The target is single-stranded DNA-binding protein from Pseudomonadota.

Target sequence: MDRASFELIGNVGKLEIKPTNSGRQVAIISLATSERWKTEDGEKHERTYWHRVAVFAPAKVALIASMVQQGTRLRLVGQIRPGSWEDERGQTRYTVEFVISGVGEVEILARGKPKADAERAADKANASGSTGSARRTPA

Starting binder sequence: DEIDELIHSYMNMGYFYLVDELGADARKYRRLARRYLRRMRGMDEDEAFDGFVDFLDEFERRYVQ

Backbone model:
């Protein structure tokens, strides 16, 4: 049986969620995943990738609305969907969409303590620790 | 250009869910999506999300029982 799925384990950056008047909800999660390595000269490197994931299944959106915030650590499983659109010059542009609907999983691995407040205080103490890539990811 | 990619990505994601998975009418989806894409052009990222939510709400209200 054919399958195209993704699994992402990382931390929530931006979360956009709104109820509709008719009761359906959507959540758009920006999830950061990081890679770390050393070069041959022993220098440590870190690269952060940002992933946009749409969640449409009502029960999963309700879980996100009640339990997920910036900093929450999640495991997300869903479907990879190639997409395309035609720009105003008629050229086809290609995208890859990450979607969680009836099939898929939203798993909370760590809720994140009220890290925004503690992190603001702690970040003053070690502000130069991160050398990661830009937090706004490409589409 | 980045906003254009974002708003089209939103519409692709919605199409997958509403049309492919739930069986909504593809022509009605594309027609309404085209109207919303025109409104959303030039918006910032937060406004684009709000526009997508408005689209989903109107589409569901009109075409999904």
């Amino acid at each position: 049986m054919d399958r195209a799925s993704f699994e992402l384990i990382g931390n929530v950056g931006k979360l956009e969620i709104k109820p509709t008047n008719s009761g359906r909800q959507v959540a758009i999660i920006s999830l950061a995943t990081s890679e770390r390595w050393k070069t041959e000269d022993g220098e440590k490197h870190e690269r952060t990738y940002w992933h946009r994931v749409a969640v449409f299944a009502p029960a999963k959106v309700a879980l996100i609305a009640s339990m997920v915030q910036q900093g929450t650590r999640l495991r997300l499983v869903g479907q990879i969907r190639p997409g395309s659109w035609e720009d105003e010059r008629g050229q086809t542009r290609y995208t890859v969409e990450f979607v969680i609907s009836g099939v898929g999983e939203v798993e909370i691995l760590a809720r994140g303590k009220p890290k925004a407040d503690a992190e603001r205080a702690a970040d003053k103490a070690n502000a130069s620790g991160s050398t990661g890539s830009a937090r706004r990811t490409p589409a | 250009d980045e906003i254009d990619e974002l708003i089209h990505s939103y519409m692709n994601m919605g199409y997958f869910y509403l049309v492919d998975e739930l069986g909504a009418d593809a022509r009605k989806y594309r027609r309404l999506a085209r109207r919303y894409l025109r409104r959303m052009r030039g918006m910032d990222e937060d406004e684009a999300f709000d526009g997508f939510v408005d689209f989903l709400d109107e589409f569901e209200r009109r075409y999904v029982q």

All structures and binding effects here are computed predictions, not measurements.

## Round 1: L6I

Problem: What does the replacement L6I, early in the binder's first helix, do to the starting design?

Solution: Predicted binding is essentially unchanged. L6 rests against target R52, while isoleucine, equally large but branched nearer the backbone, only grazes it. A close fit here seems to matter little. The starting sequence remains the working design.

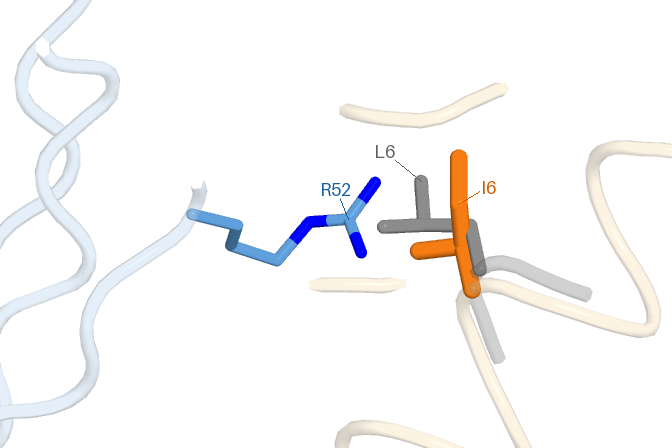
L6I beside target R52, with the old side chain in gray, the new one in orange and the target in blue. In every panel, a dashed line is a polar contact in that particular model; only those that persist from model to model count as bonds in the text.

## Round 2: E45A

Problem: How does the binder respond when E45A shortens an acidic side chain in its third helix?

Solution: Predicted affinity holds about level, and the replacement is not kept. E45 forms a salt bridge with target K14, whereas alanine merely brushes target E16. The bridge appears dispensable, perhaps because binder D46 also pairs with that lysine.

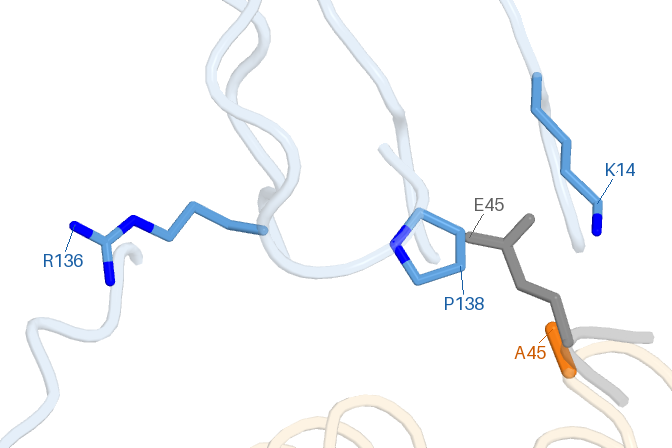
E45A with target K14, R136 and P138.

## Round 3: G14R/E45A/E60R

Problem: What follows from G14R/E45A/E60R, which adds arginines to the binder's first and third helices alongside that alanine?

Solution: Predicted binding is greatly reduced, and no reliable bound arrangement emerges. Binder G14 originally lies just within reach of target F56, and binder E60 forms a salt bridge with target R24. Arginine could crowd the first site and repel the second, but the two effects cannot be separated.

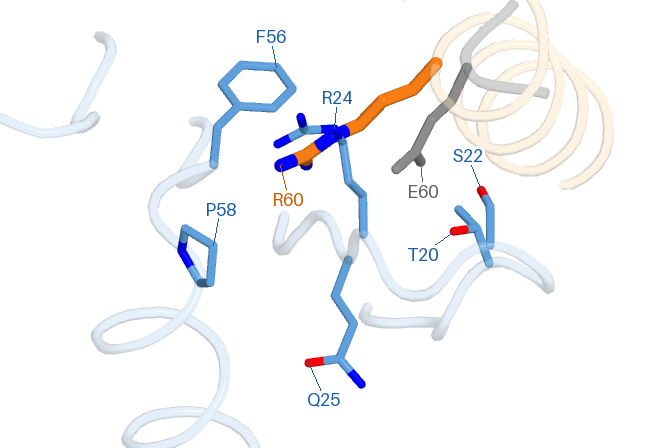
E60R overlaid on the working design's pose, near target S22, R24 and Q25.

## Round 4: E45L

Problem: Does E45L, a larger nonpolar replacement in the third helix, behave differently from alanine?

Solution: Again, predicted binding is about the same, so the working design stands. Leucine gives up the salt bridge to target K14 and finds no lasting partner. Binder D46 is no longer close to the like-charged target E16, while binder D57 loses a hydrogen bond to the backbone of target S22.

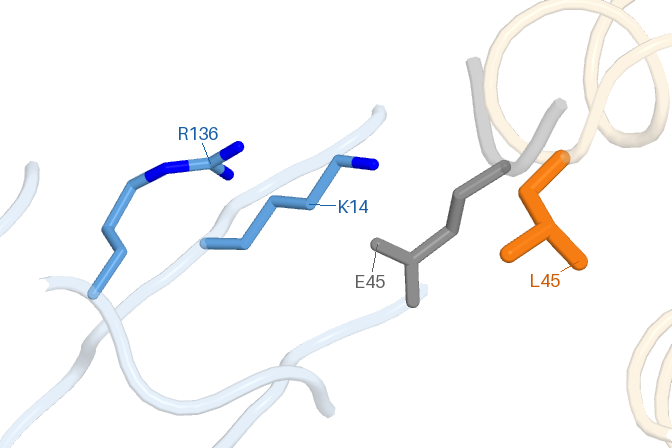
E45L with target K14 and R136.

## Round 5: Y10I/V53A/E60S

Problem: What happens when Y10I/V53A/E60S trims side chains along the first and third helices?

Solution: Predicted affinity falls. Binder Y10 lies against target I28, a contact isoleucine does not maintain. Alanine still meets target K18, as valine does. Serine touches target R24 but lacks glutamate's salt bridge to it and hydrogen bond to target S22. Lost packing may be the cost, despite a new contact between binder F52 and target V26, though no single replacement can be blamed.

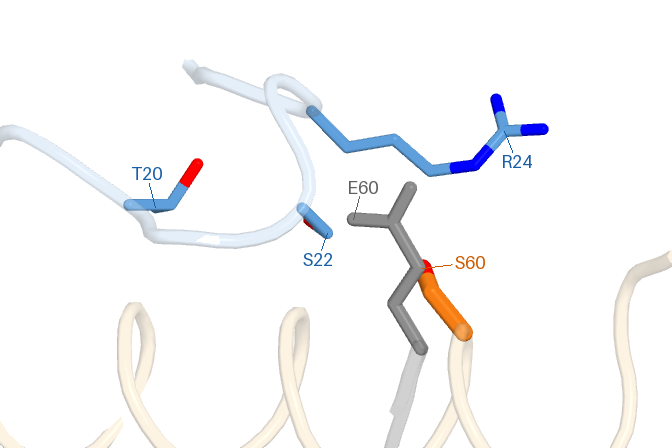
E60S with target T20, S22 and R24.

## Round 6: M13Q/E45K/D57F

Problem: How does M13Q/E45K/D57F fare, making the first helix more polar and removing two acids from the third?

Solution: The set is predicted to destabilize the complex severely, leaving the binder's placement uncertain. In the working design, M13 nestles among target R52, A54, F56, E97 and V99, and D57 hydrogen bonds to target loop residues N21 and S22. Glutamine probably suits the partly hydrophobic patch poorly, and a phenylalanine ring cannot supply those hydrogen bonds.

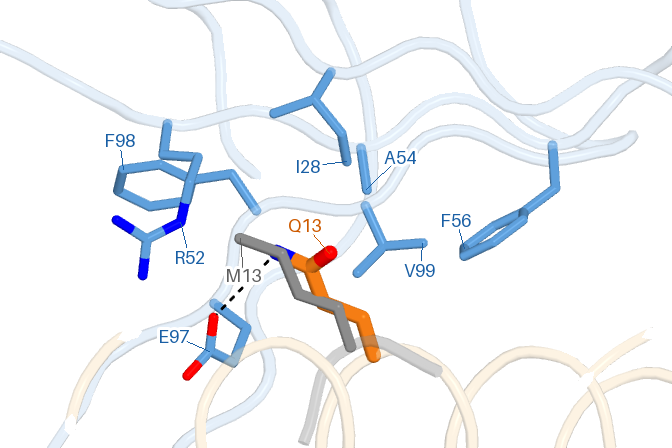
M13Q among target R52, A54, F56, E97 and V99.

## Round 7: S9D/F16L/L22F

Problem: What is the effect of S9D/F16L/L22F, all within the binder's first helix?

Solution: This variant is inferior by the score. Binder S9 hydrogen bonds to target E97, whereas aspartate puts a like charge beside it while gaining a salt bridge to target R52. Leucine at 16 keeps target R81 and V99 but loses Q79, and position 22 loses its faint touch on target R24. Repulsion and thinner packing may together outweigh the new bridge.

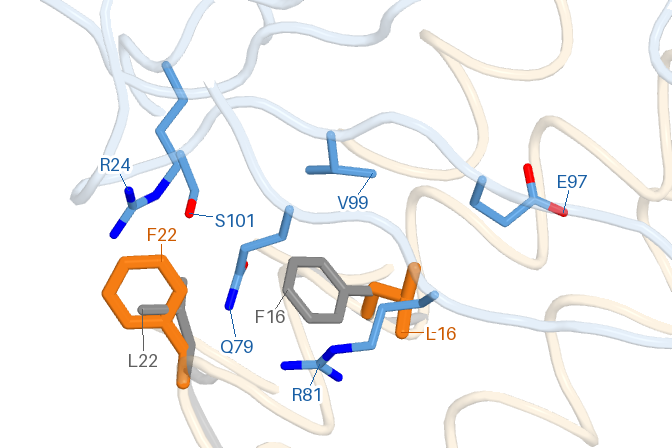
F16L and L22F with target R24, Q79, R81 and V99.

## Round 8: F52T

Problem: What does F52T, a small polar replacement in the third helix, do by itself?

Solution: Predicted affinity falls sharply, and the binder has no dependable docked position. Its F52 normally sits against target F56, ring to ring. Threonine offers far less nonpolar surface, so this aromatic contact looks important, although the phenylalanine may also support the binder's own fold.

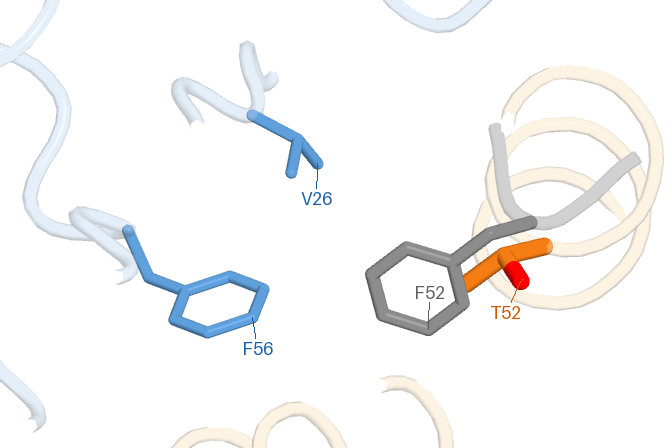
F52T with target V26 and F56.

## Round 9: D4H/E45R/F49L

Problem: Where does D4H/E45R/F49L lead, altering the start of the first helix and two sites in the third?

Solution: It is expected to reduce affinity greatly. Histidine retains aspartate's contact with target W85, while arginine loses the bridge to target K14. Binder F49 spreads over target E16, I17, K18, V26 and I28, but leucine misses I17 and V26. Binder F16 and L56 also lose packing. Reduced hydrophobic coverage is a plausible cause, though it is not isolated here.

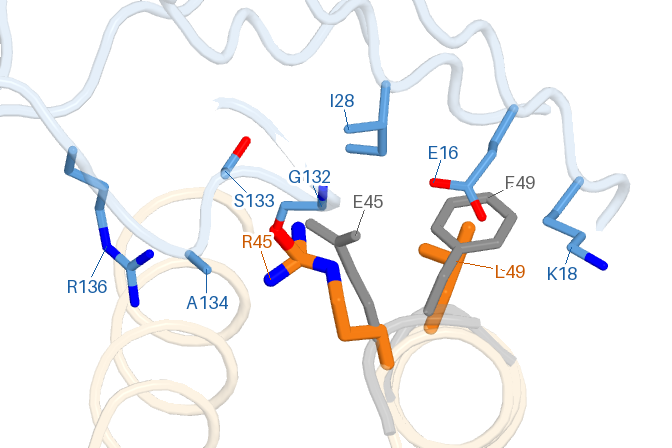
F49L and E45R with target E16, K18, I28 and R136.

## Round 10: F16V/F49H/E60I

Problem: What comes of F16V/F49H/E60I, which replaces a phenylalanine in each of the first and third helices, plus a glutamate?

Solution: Predicted binding is reduced. Valine at 16 reaches target R81 and V99 but no longer Q79. Histidine at 49 gains a hydrogen bond to target E16 yet gives up I17, K18 and V26. Isoleucine at 60 leans on target R24 without glutamate's polar bonds. The new hydrogen bond apparently cannot repay these combined losses.

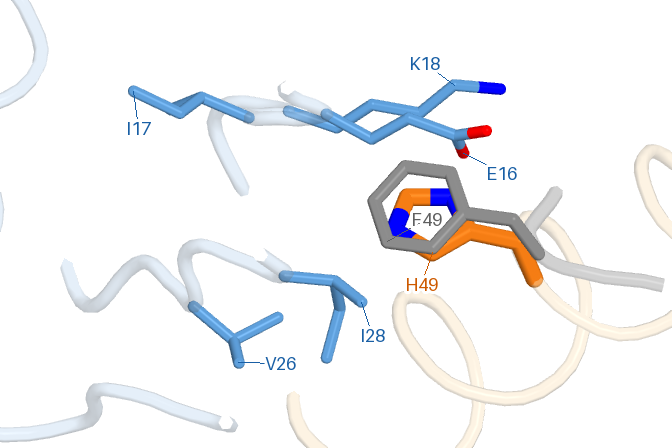
F49H with target E16, I17, K18, V26 and I28.

## Round 11: D4E

Problem: Does it matter if D4E lengthens an acid near the start of the first helix?

Solution: Predicted binding is practically unchanged, and the starting sequence is still the working design. Either acid lies against target W85, so the extra methylene seems to add nothing.

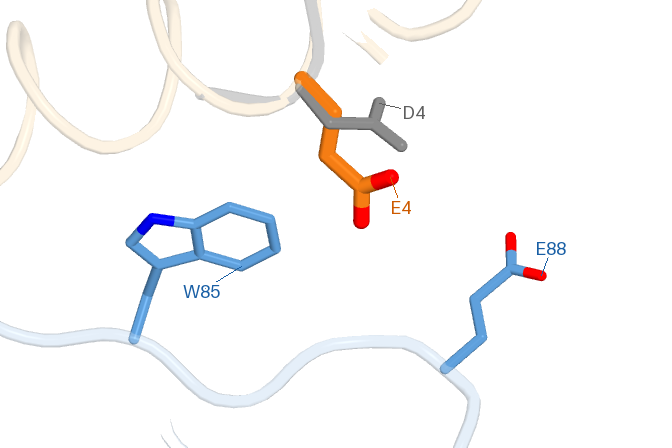
D4E with target W85 and E88.

## Round 12: E60V

Problem: What happens when E60V alone swaps a charged side chain for a nonpolar one late in the third helix?

Solution: Predicted affinity rises, and E60V enters the working design. Valine stays against target S22 and R24 while surrendering the hydrogen bond and salt bridge. Elsewhere, binder E5 gains contact with target T95, and binder F52 with target V26. A compact nonpolar group may let the helices settle more snugly. This also suggests that losing glutamate's polar bonds does not alone explain rounds 5 and 10.

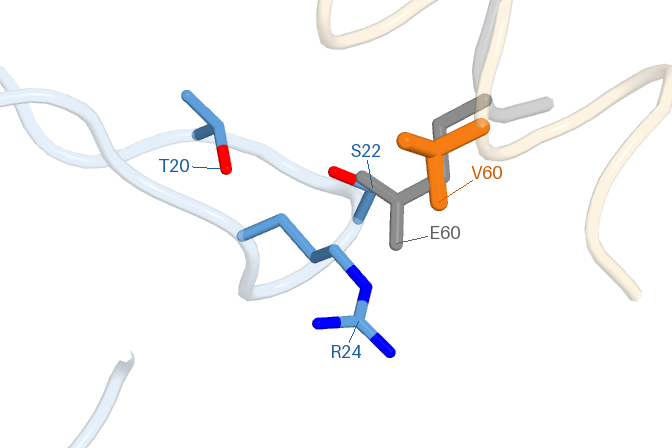
E60V with target T20, S22 and R24.

## Round 13: L18F/R61E/V64A

Problem: With V60 in place, what does L18F/R61E/V64A do, spanning the first helix, third helix and terminal loop?

Solution: Predicted binding is improved, and all three replacements join the working design. Binder L18 has no steady partner, but phenylalanine reaches target F56. Binder E61 now skims target N21 and S22, and position 64 stays out of contact. Binder D57 gains a hydrogen bond to target T20, and binder L56 and V60 meet target Q25, while binder N12 and Y17 lose hydrogen bonds to target E97 and R24. Added aromatic packing is an appealing explanation, but the credit belongs to the set.

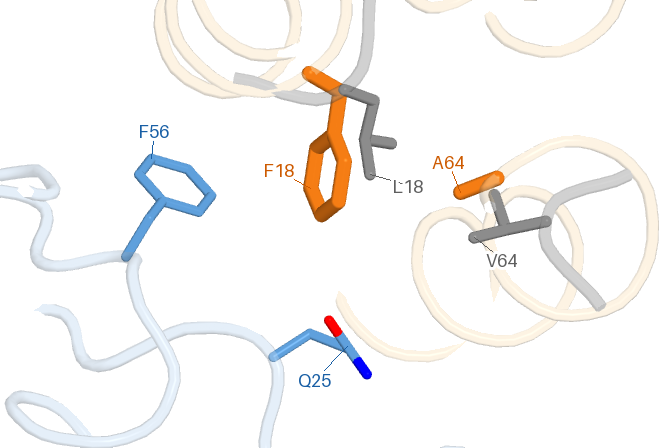
L18F and V64A with target Q25 and F56.

## Round 14: G14S

Problem: How does this working design take G14S, a small addition midway along the first helix?

Solution: The replacement is predicted to destabilize the complex and is dropped. Glycine hardly meets target F56, whereas serine presses against it. Binder S9 and F49 gain contacts, and binder N12 loses its packing on target E97. Extra contact need not mean a better fit: glycine may leave room that the target's ring requires.

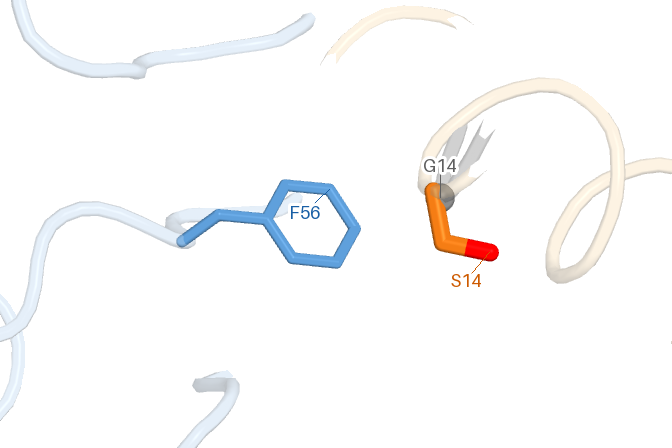
G14S beside target F56.

## Round 15: M13V/F18W/F52Y

Problem: What results when M13V/F18W/F52Y reshapes hydrophobic side chains in the first and third helices?

Solution: The variant is far inferior by the score and yields no trustworthy model of the complex. In the working design, M13, F18 and F52 all converge on target F56. Valine is shorter, tryptophan bulkier and tyrosine more polar than the residues they replace, so any of them could upset a closely fitted cluster.

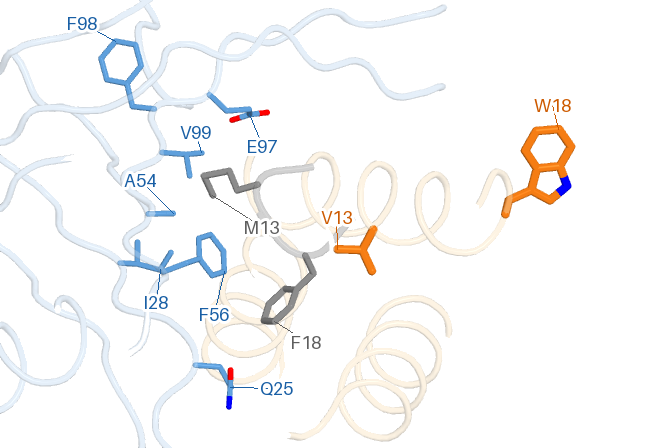
M13V and F18W overlaid on the working design's pose, near target A54, F56 and V99.

## Round 16: E5I/E45K/D57N

Problem: How does the binder fare when E5I/E45K/D57N removes acids from its first and third helices?

Solution: Predicted affinity drops steeply, with no convincing binding mode. Beforehand, binder E5 rests on target W85 and T95, binder E45 sits near the like-charged target E16, and binder D57 hydrogen bonds to target T20, N21 and S22. Since position 45 tolerates earlier single replacements, suspicion leans toward the other two, although lysine there is untested alone.

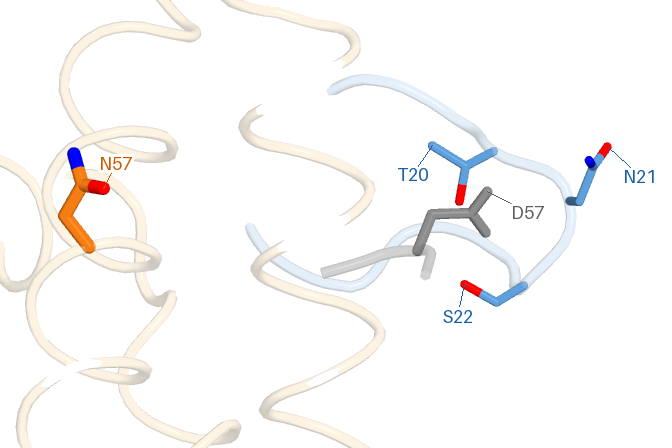
D57N overlaid on the working design's pose, beside target T20, N21 and S22.

## Round 17: D4E/F49L/D57N

Problem: What about D4E/F49L/D57N, which recombines earlier replacements in the first and third helices?

Solution: Predicted binding is strongly reduced. Position 4 keeps its surroundings, while leucine at 49 trades target I17 for K18. Asparagine at 57 retains the hydrogen bond to the backbone of target N21 but loses those to T20 and S22. That loop may prefer aspartate's charged pair of acceptor oxygens, though F49L could share the blame.

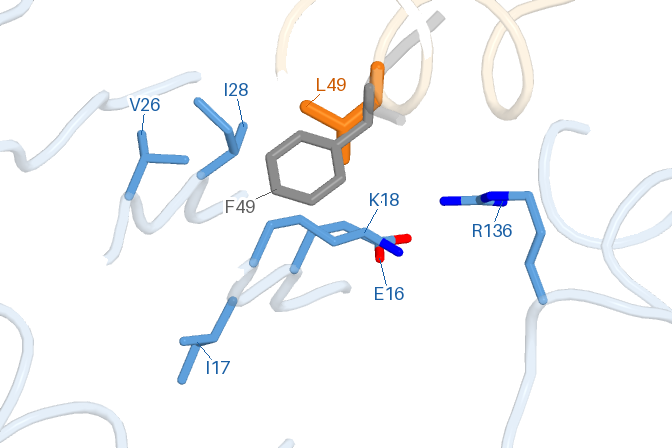
F49L with target E16, I17, K18, V26 and I28.

## Round 18: Y10H/G14A/E21R

Problem: What does Y10H/G14A/E21R do along the binder's first helix?

Solution: A large loss of affinity is expected, and the binder cannot be placed with confidence. Its Y10 ordinarily covers target I28, its G14 adjoins target F56, and its E21 hydrogen bonds to target S101 and the backbone of G102. Histidine may pack less well, alanine may crowd the ring, and arginine's side chain cannot take over as an acceptor.

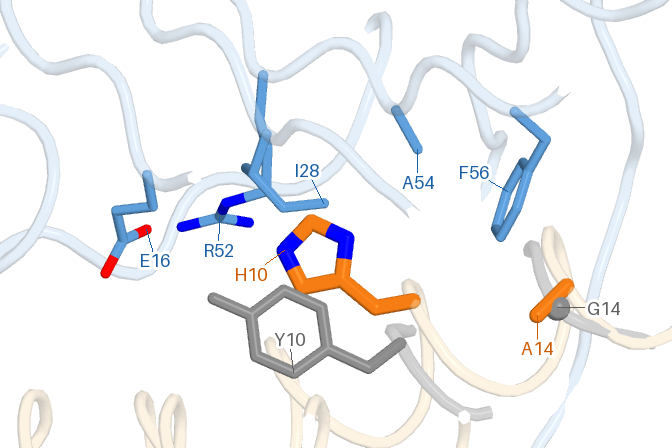
Y10H and G14A overlaid on the working design's pose, near target I28, A54 and F56.

## Round 19: S9A/M13L/D20H

Problem: How does S9A/M13L/D20H, also confined to the first helix, compare with the working design?

Solution: It is predicted to destabilize the complex greatly, and its contacts are too uncertain to read. Alanine removes the hydroxyl that bonds to target E97, and histidine removes the negative charge paired with target R81. Branched leucine may also fit among target A54, F56 and V99 less readily than flexible methionine. Their separate costs are unknown.

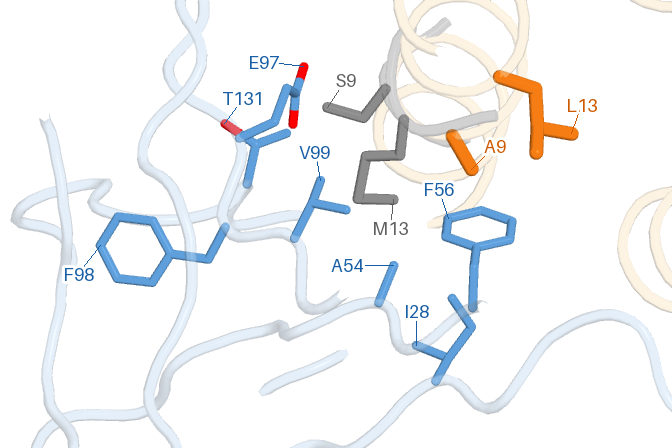
M13L and S9A overlaid on the working design's pose, near target A54, F56, E97 and V99.

## What the predictions favor

The best design carries L18F/E60V/R61E/V64A, and its predicted binding is greatly improved over the start.

Final binder sequence: DEIDELIHSYMNMGYFYFVDELGADARKYRRLARRYLRRMRGMDEDEAFDGFVDFLDEFVERYAQ

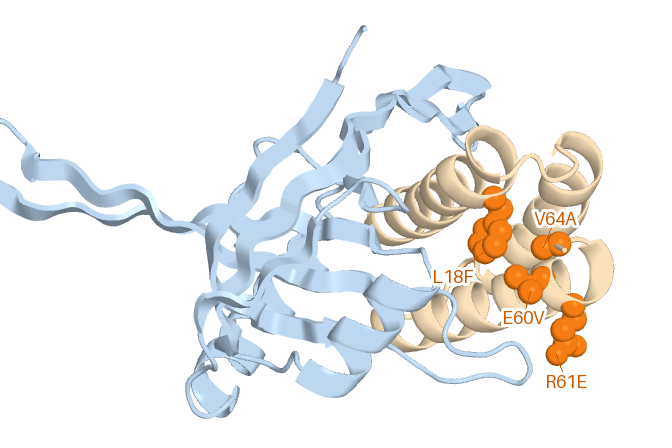
The final complex, with the target in pale blue, the binder in pale orange and the replaced side chains as orange spheres.

The predictions favor a hydrophobic cluster around target F56, built from binder M13, Y17, F18 and F52, with glycine at 14. Single replacements support F52 and G14 most directly. On either side, binder Y10 and F49 cover target I28, and binder F16 lies across target Q79, R81 and V99. Large aromatic rings appear preferable there, on evidence from combined replacements.

The favored polar contacts pair binder D57 with the target's T20 to S22 loop, binder S9 with target E97, and binder E21 with target S101 and G102. Binder D20, D46 and D50 meet target R81, K14 and K18, respectively. None of these binder positions is tested alone. At binder position 60, valine is favored over a salt-bridging glutamate, while positions 4, 6 and 45 tolerate the single replacements tried.

The predictions argue against crowding target F56, shrinking the binder's aromatic side chains, placing an acid next to target E97, or removing the aspartate that holds the target's loop.